Fitting an antibody to a bacterial ATP-binding protein

An aspartate sits on a loop of our target, a bacterial ATP-binding protein, and places a negative charge right beside a hydrophobic patch. We follow an antibody Fv as it is mutated against this site. The structures and the direction of every change in binding come from computation, and no measurement has confirmed them.

The target sequence, possibly one domain of the protein: MQQGESLTLEFKSDAKCLPDCDLIAAVVSLANTNGGSLILGVEGSGEVTGLHRKHQSMQGLSAFIANKTTPPVFVEVIGHQLDDCTIAQIIVQKSRQLISTSEDLLQHRRFVVA

The starting antibody: VH: EVHLVESGGGLVQPGRSLRLSCAASGFLAIIGSMHWVRQAPGKGLEWVSDINQDGSKTGYADSVKGRFTVSRDNAKNSLYLQMNSLRGEDTAIYYCAKGYTFRPPGRTKHFSVWGQGTTVTVSS VL: DIQMTQSPILLSASVGDRVTITCRASQSIGDDLNWYQQRTNGSPRLLIYAASSLRSGVPSRFSGSGSGTDFTLTINSLQPDDEADYYCQQIDSSNRATFGAGTRLEIK

In silico complex, binder last:
């Protein structure tokens, strides 16, 4: 994979309901490098597997991410339909400051039910 | 939604070259495979070529192998077909089509989005 | 290469009829069979994928069945807008695609 997901796009599977800590780690990684989009519901290979049924709503995700990052990262979250699958795009801008995860994130597992 | 618009068709003499473009727009236009499919006047659909998501693998129908080259530029969300040594039998409407692989293990591929086509006429 | 044999080549029917188009693959393709509609002067449009899965937005009067080598597209209660060419298609793991020769459906 010469230019795959590392060129401003990072894919994360949600087929098995992506844990919050993995989501936040991916956002932090993008913010600390060059920014980009985190695409939830697409495999690293580019296969479209969609959002888990428990993650069909993206309401509150931006606020959740801001609360779990230090300093807070403010992202834009956009849902997309590809045929009958829903996927999420989380737009992360490069941070001028080094971003870390909040300890509260790792103790506080919550996600929106579909 | 993804939209596909083909361009570059026209009238050319046999033996000459032509380059088709397909501009993709919409979210994640870069993921998935891209395909060229042609349709000669009064005939059915014929698959011509494909290219995978990162451009590392390409395929061609036997009728065009060695003469046609597919490429994509993911920064521009564009697909190209370089057609060399054109023959009368290459006369057709050329469609751009986009395929996704859905649900692991990638159970069924299909062409989800089609363009409106661009016409190539090879005539002396 | 996999050959797709589609029949009939031409089908003429009346509004309200039930029509059936068949497609046979030269070797087993599981359920990796798609159906496309192409109206006069239009682009192809996906109707059915994975042999029997109806694409969102396609009327429920369309249905697909079959597996292995023999596949069927059925249109119940034919409507005037169903006048079109219909193509079956398979795509292998290497993205090589093969279409049937097509069926022209004419409405009387």

Numbering runs sequentially along each chain, not by an antibody scheme.

At the start, CDR-H1 covers nonpolar surface: heavy-chain F27 lies against target I39, H80 and Q89, heavy-chain L28 against target I87, and heavy-chain I30 and I31 across target L9, F11 and V42. In CDR-H3, heavy-chain Y100 and F102 press on target V48 and L82, while heavy-chain T101 and R103 hydrogen-bond to target V48, backbone to backbone. Our aspartate, target D83, is met by heavy-chain H110 and S112 and light-chain R55.

We begin with heavy-chain A29F + T101V, which is predicted to bind worse. The alanine has no stable contact, and the threonine rests on target E47. Valine could make the same backbone bond, but the variant cannot be placed reliably, so the contacts offer no explanation. We keep the starting design.

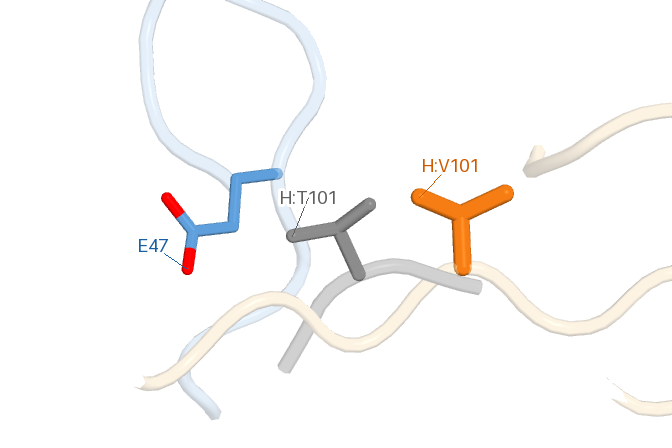
Heavy-chain T101V beside target E47, with the old side chain in gray, the new one in orange and the target in blue. In every panel, a dashed line is a polar contact in that particular model; a bond that most other predictions lack is treated as absent in the text.

Heavy-chain Q53N + G106V is predicted to be neutral. The glutamine only grazes target F11 and G46, and the glycine target E47. Neither replacement holds a contact, so there is probably little to lose, and neither is kept.

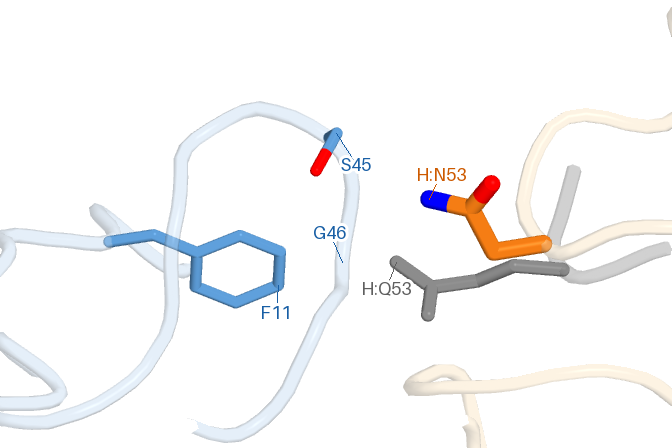
Heavy-chain Q53N with target F11, S45 and G46.

With heavy-chain I31V + F102Y, the modelled interaction is about as strong as before. The shorter valine keeps target F11 but loses V42. The tyrosine hydrogen-bonds to the backbone of target D83, and in a shifted pose light-chain Y49 does too, but heavy-chain positions 100 and 102 both leave target L82. Gains and losses seem to cancel, and the starting design stays.

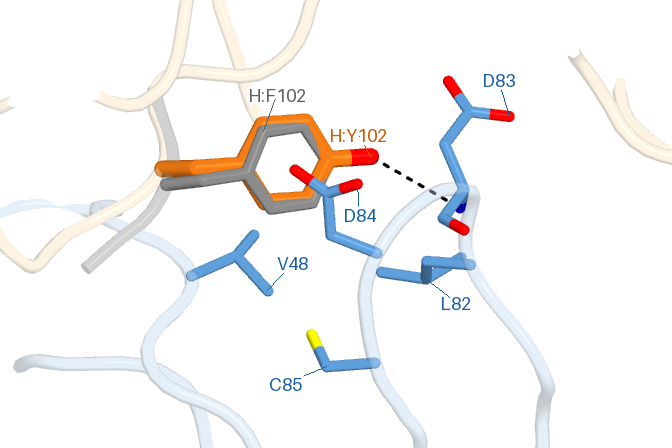
Heavy-chain F102Y among target V48, L82, D83, D84 and C85.

Next, heavy-chain F27K + I30K + F102I is strongly disfavored by the calculation and is dropped. No dependable pose emerges. Plausibly, charged lysines are costly against target I39 and L9, and isoleucine fits poorly where the ring lies on target V48 and L82, but we cannot separate these effects.

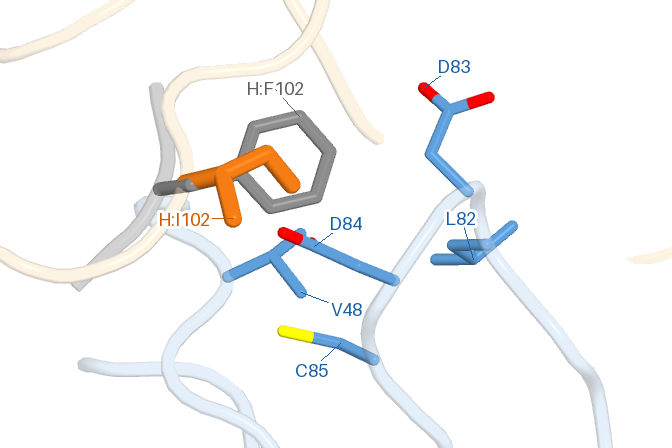
Heavy-chain F102I with target V48, L82, D83, D84 and C85.

Heavy-chain F27L + I31R + R103S is predicted to bind far worse and is also discarded. Its placement is uncertain, so we reason from the old contacts. One suspect is the new arginine, which brings a charge where isoleucine touches target F11 and V42. Serine might also unsettle the loop that pairs with target V48.

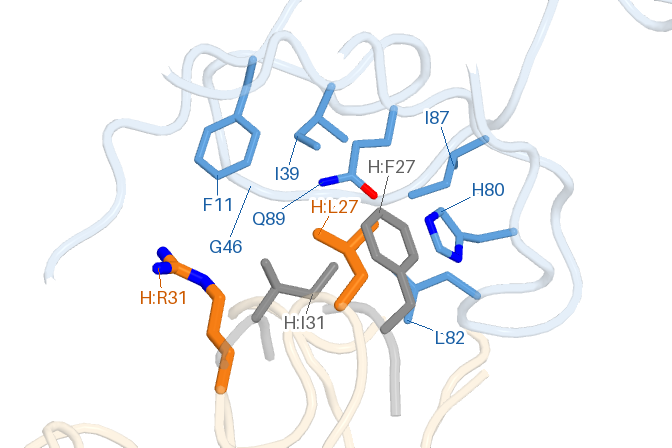
Heavy-chain F27L + I31R near target F11, I39, H80 and Q89.

For heavy-chain F27M + Y100F + F102Q, predicted binding hardly changes. Methionine retains target H80 and Q89 but not I39, and the new phenylalanine still covers target V48 and L82. Glutamine trades a ring's broad packing for a hydrogen bond to the backbone of target V48, while the light chain loses its polar links to target D83 and D84. The new contacts may compensate, but nothing carries forward.

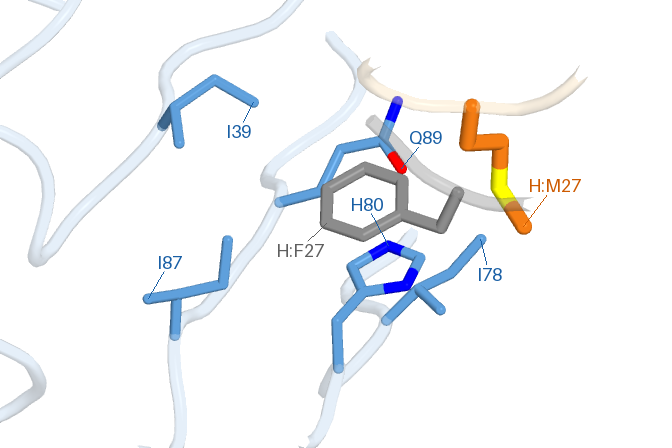
Heavy-chain F27M with target I39, I78, H80, I87 and Q89.

Heavy-chain L28V + P104R is computed to be favorable. Position 28 moves from target I87 to H80 and L82, and the arginine reaches target C85, where proline has no lasting contact. This added packing may outweigh heavy-chain I31 slipping off target F11, although we cannot credit either mutation alone. This becomes the best design so far.

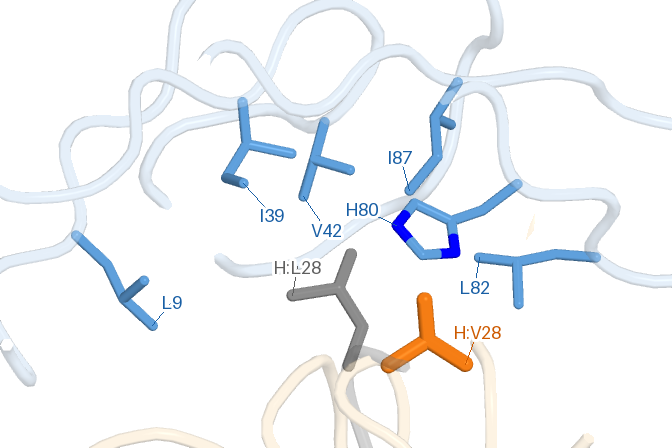
Heavy-chain L28V near target I39, H80, L82 and I87.

On that background, heavy-chain T101V + R107I + H110R is predicted to be neutral. Valine reproduces the threonine's contacts. Position 107 gives up a salt bridge to target E47, while position 110 turns a hydrogen bond with target D83 into a salt bridge. It may be an even exchange, and the variant is set aside.

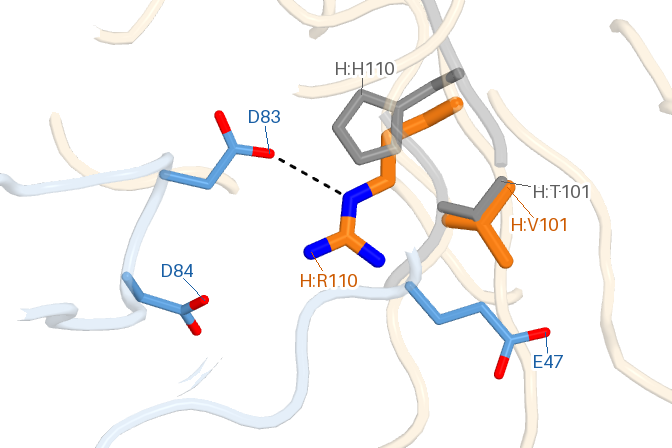
Heavy-chain T101V + H110R with target E47, D83 and D84.

With heavy-chain Q53D + S112Y, the modelled interaction gets much weaker, and no trustworthy pose is found. The old residues now only brush the target, glutamine at F11 and G46 and serine at D83. Another negative charge may be unwelcome on this acidic surface, or tyrosine may lack room. We keep neither.

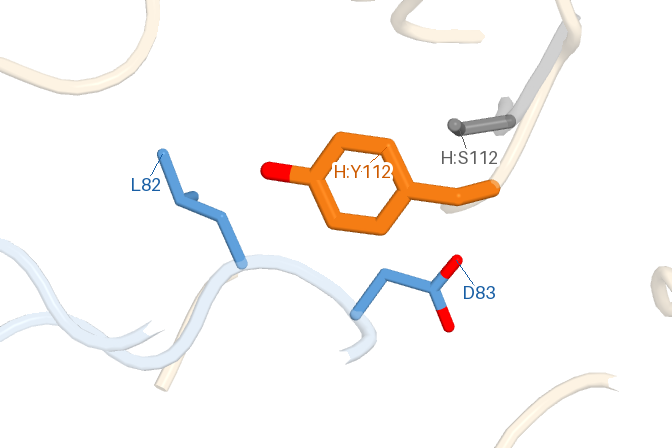
Heavy-chain S112Y beside target L82 and D83.

Heavy-chain I30L + T101V + P105G is favored by the calculation and becomes the best design so far. The contacts do not show why. Position 30 loses a faint touch on target L9, valine keeps the threonine's contacts with target E47 and V48, and position 105 stays unengaged. Glycine might let CDR-H3 relax, but that is conjecture.

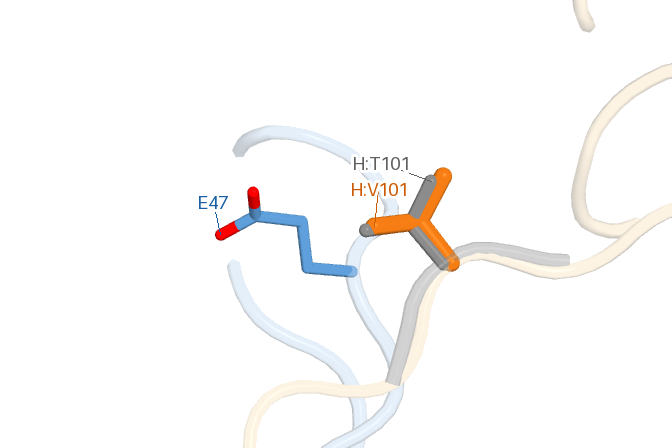
Heavy-chain T101V next to target E47.

Now heavy-chain F27L + A29F + H110R is predicted to bind better, and all three are carried forward. Leucine holds target L9, I39, H80 and Q89, giving up only S37, and position 29 still has no settled partner. Arginine replaces histidine's hydrogen bond to target D83 with a salt bridge, which suits that acidic loop. Yet each mutation has already appeared in a variant that brought no gain, so context appears to matter.

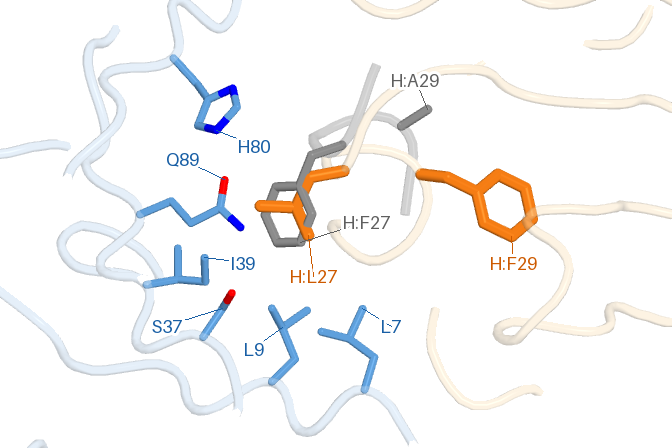
Heavy-chain F27L + A29F with target L7, L9, S37, I39, H80 and Q89.

Heavy-chain Y100H + F102S + R110W is computed to be highly unfavorable and is not kept. Histidine leaves target L82 for V48 and a hydrogen bond to D84. Serine surrenders the ring's packing on target V48, L82, D83 and C85, and tryptophan hydrogen-bonds to target D83 without pairing its charge. The pose moves, and heavy-chain R103 and R104 lose their links to target E47 and T49. Uncovering the hydrophobic patch while losing salt bridges is a likely cause.

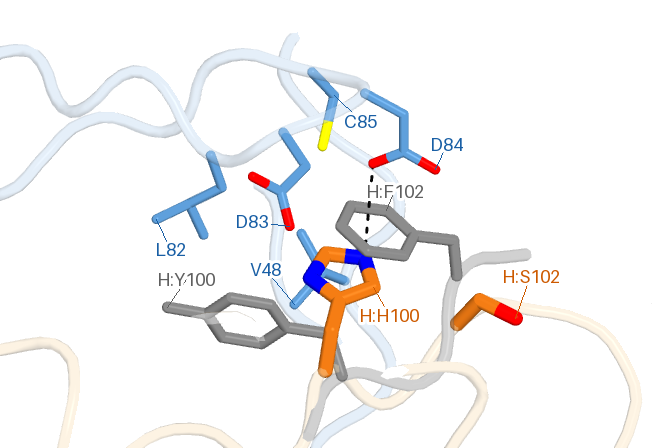
Heavy-chain Y100H + F102S among target V48, L82, D83, D84 and C85.

Heavy-chain V101T + R104G is predicted to be deleterious. Threonine keeps the backbone bond to target V48 but no longer leans on E47. Glycine removes both the arginine's packing on target C85 and its hydrogen bond to the backbone of target T49. Heavy-chain R103 gains contact with target E43, apparently too little to compensate, so the valine and arginine stay.

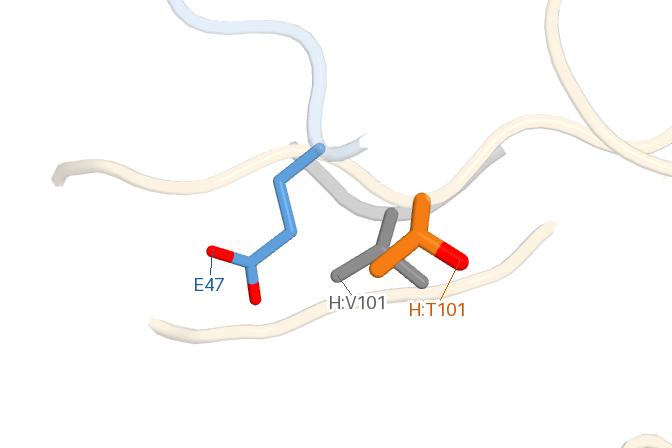
Heavy-chain V101T beside target E47.

Heavy-chain L27N + L30K + light-chain Y49W leaves predicted binding about level. Asparagine abandons the leucine's packing and just skims target H80. Lysine keeps target L9 but loses L7, both of which heavy-chain L30 has come to touch. Tryptophan rests against target D84 in place of hydrogen-bonding to it, and heavy-chain R110 gains a salt bridge there, perhaps offsetting the losses. The variant is not adopted.

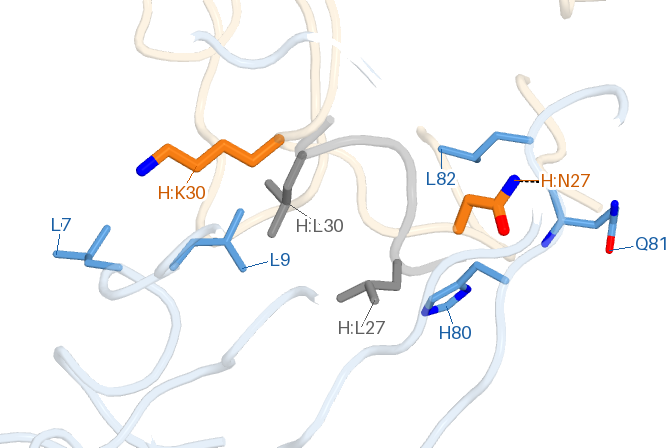
Heavy-chain L27N + L30K near target L7, L9 and H80, with the old binder laid onto the new pose.

With heavy-chain G99L + R107I, the modelled interaction gets stronger, and both are kept. Leucine, like glycine, makes no steady contact, and isoleucine forfeits the salt bridge to target E47. Elsewhere, heavy-chain V28 gains target I39 as heavy-chain L27 loses target Q89. These contacts do not explain the gain, which might come from the shape of CDR-H3.

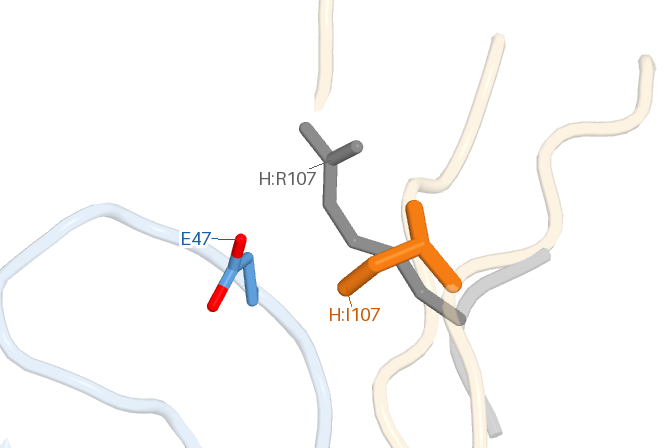
Heavy-chain R107I beside target E47.

The variant with heavy-chain G99L + R107I is the overall best, predicted to bind far better than the start. It carries heavy-chain F27L + L28V + A29F + I30L + G99L + T101V + P104R + P105G + R107I + H110R with an unchanged light chain, and its interface is modelled with confidence.

The final design: VH: EVHLVESGGGLVQPGRSLRLSCAASGLVFLIGSMHWVRQAPGKGLEWVSDINQDGSKTGYADSVKGRFTVSRDNAKNSLYLQMNSLRGEDTAIYYCAKLYVFRRGGITKRFSVWGQGTTVTVSS VL: DIQMTQSPILLSASVGDRVTITCRASQSIGDDLNWYQQRTNGSPRLLIYAASSLRSGVPSRFSGSGSGTDFTLTINSLQPDDEADYYCQQIDSSNRATFGAGTRLEIK

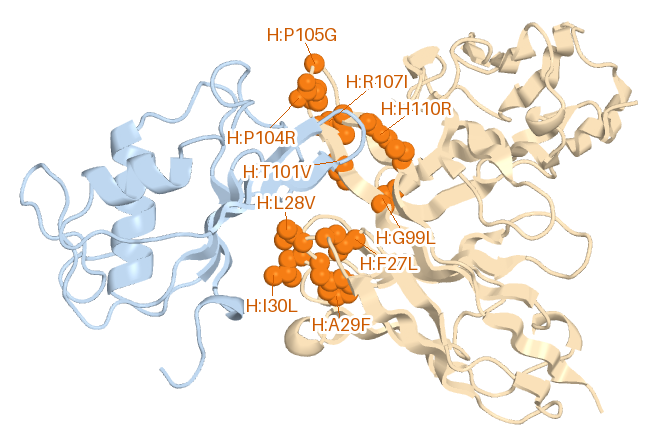
The whole final complex, with the target in pale blue, the binder in pale orange and side chains that differ from the start as orange spheres.

So what does this target want? The predictions favor aliphatic side chains at heavy-chain 28, 30 and 31, over target L9, F11, I39, V42 and H80. They favor aromatic cover of target V48 and L82 from heavy-chain 100 and 102, with the backbones of heavy-chain 101 and 103 paired to target V48. Around that core they favor arginines: heavy-chain 103 for target E43 and E47, heavy-chain 104 for target T49 and C85, and heavy-chain 110 for target D83 and D84, supported by heavy-chain S112 and light-chain Y49 and R55. The salt bridge from heavy-chain 107 appears dispensable, and heavy-chain 27 tolerates several side chains.

The calculations disfavor combinations that place smaller, more polar side chains at both heavy-chain 100 and 102, put positive charge at heavy-chain 27 or 31, or join an acid at heavy-chain 53 with bulk at 112. Because the mutations always come in groups, these warnings apply to combinations more firmly than to any single residue.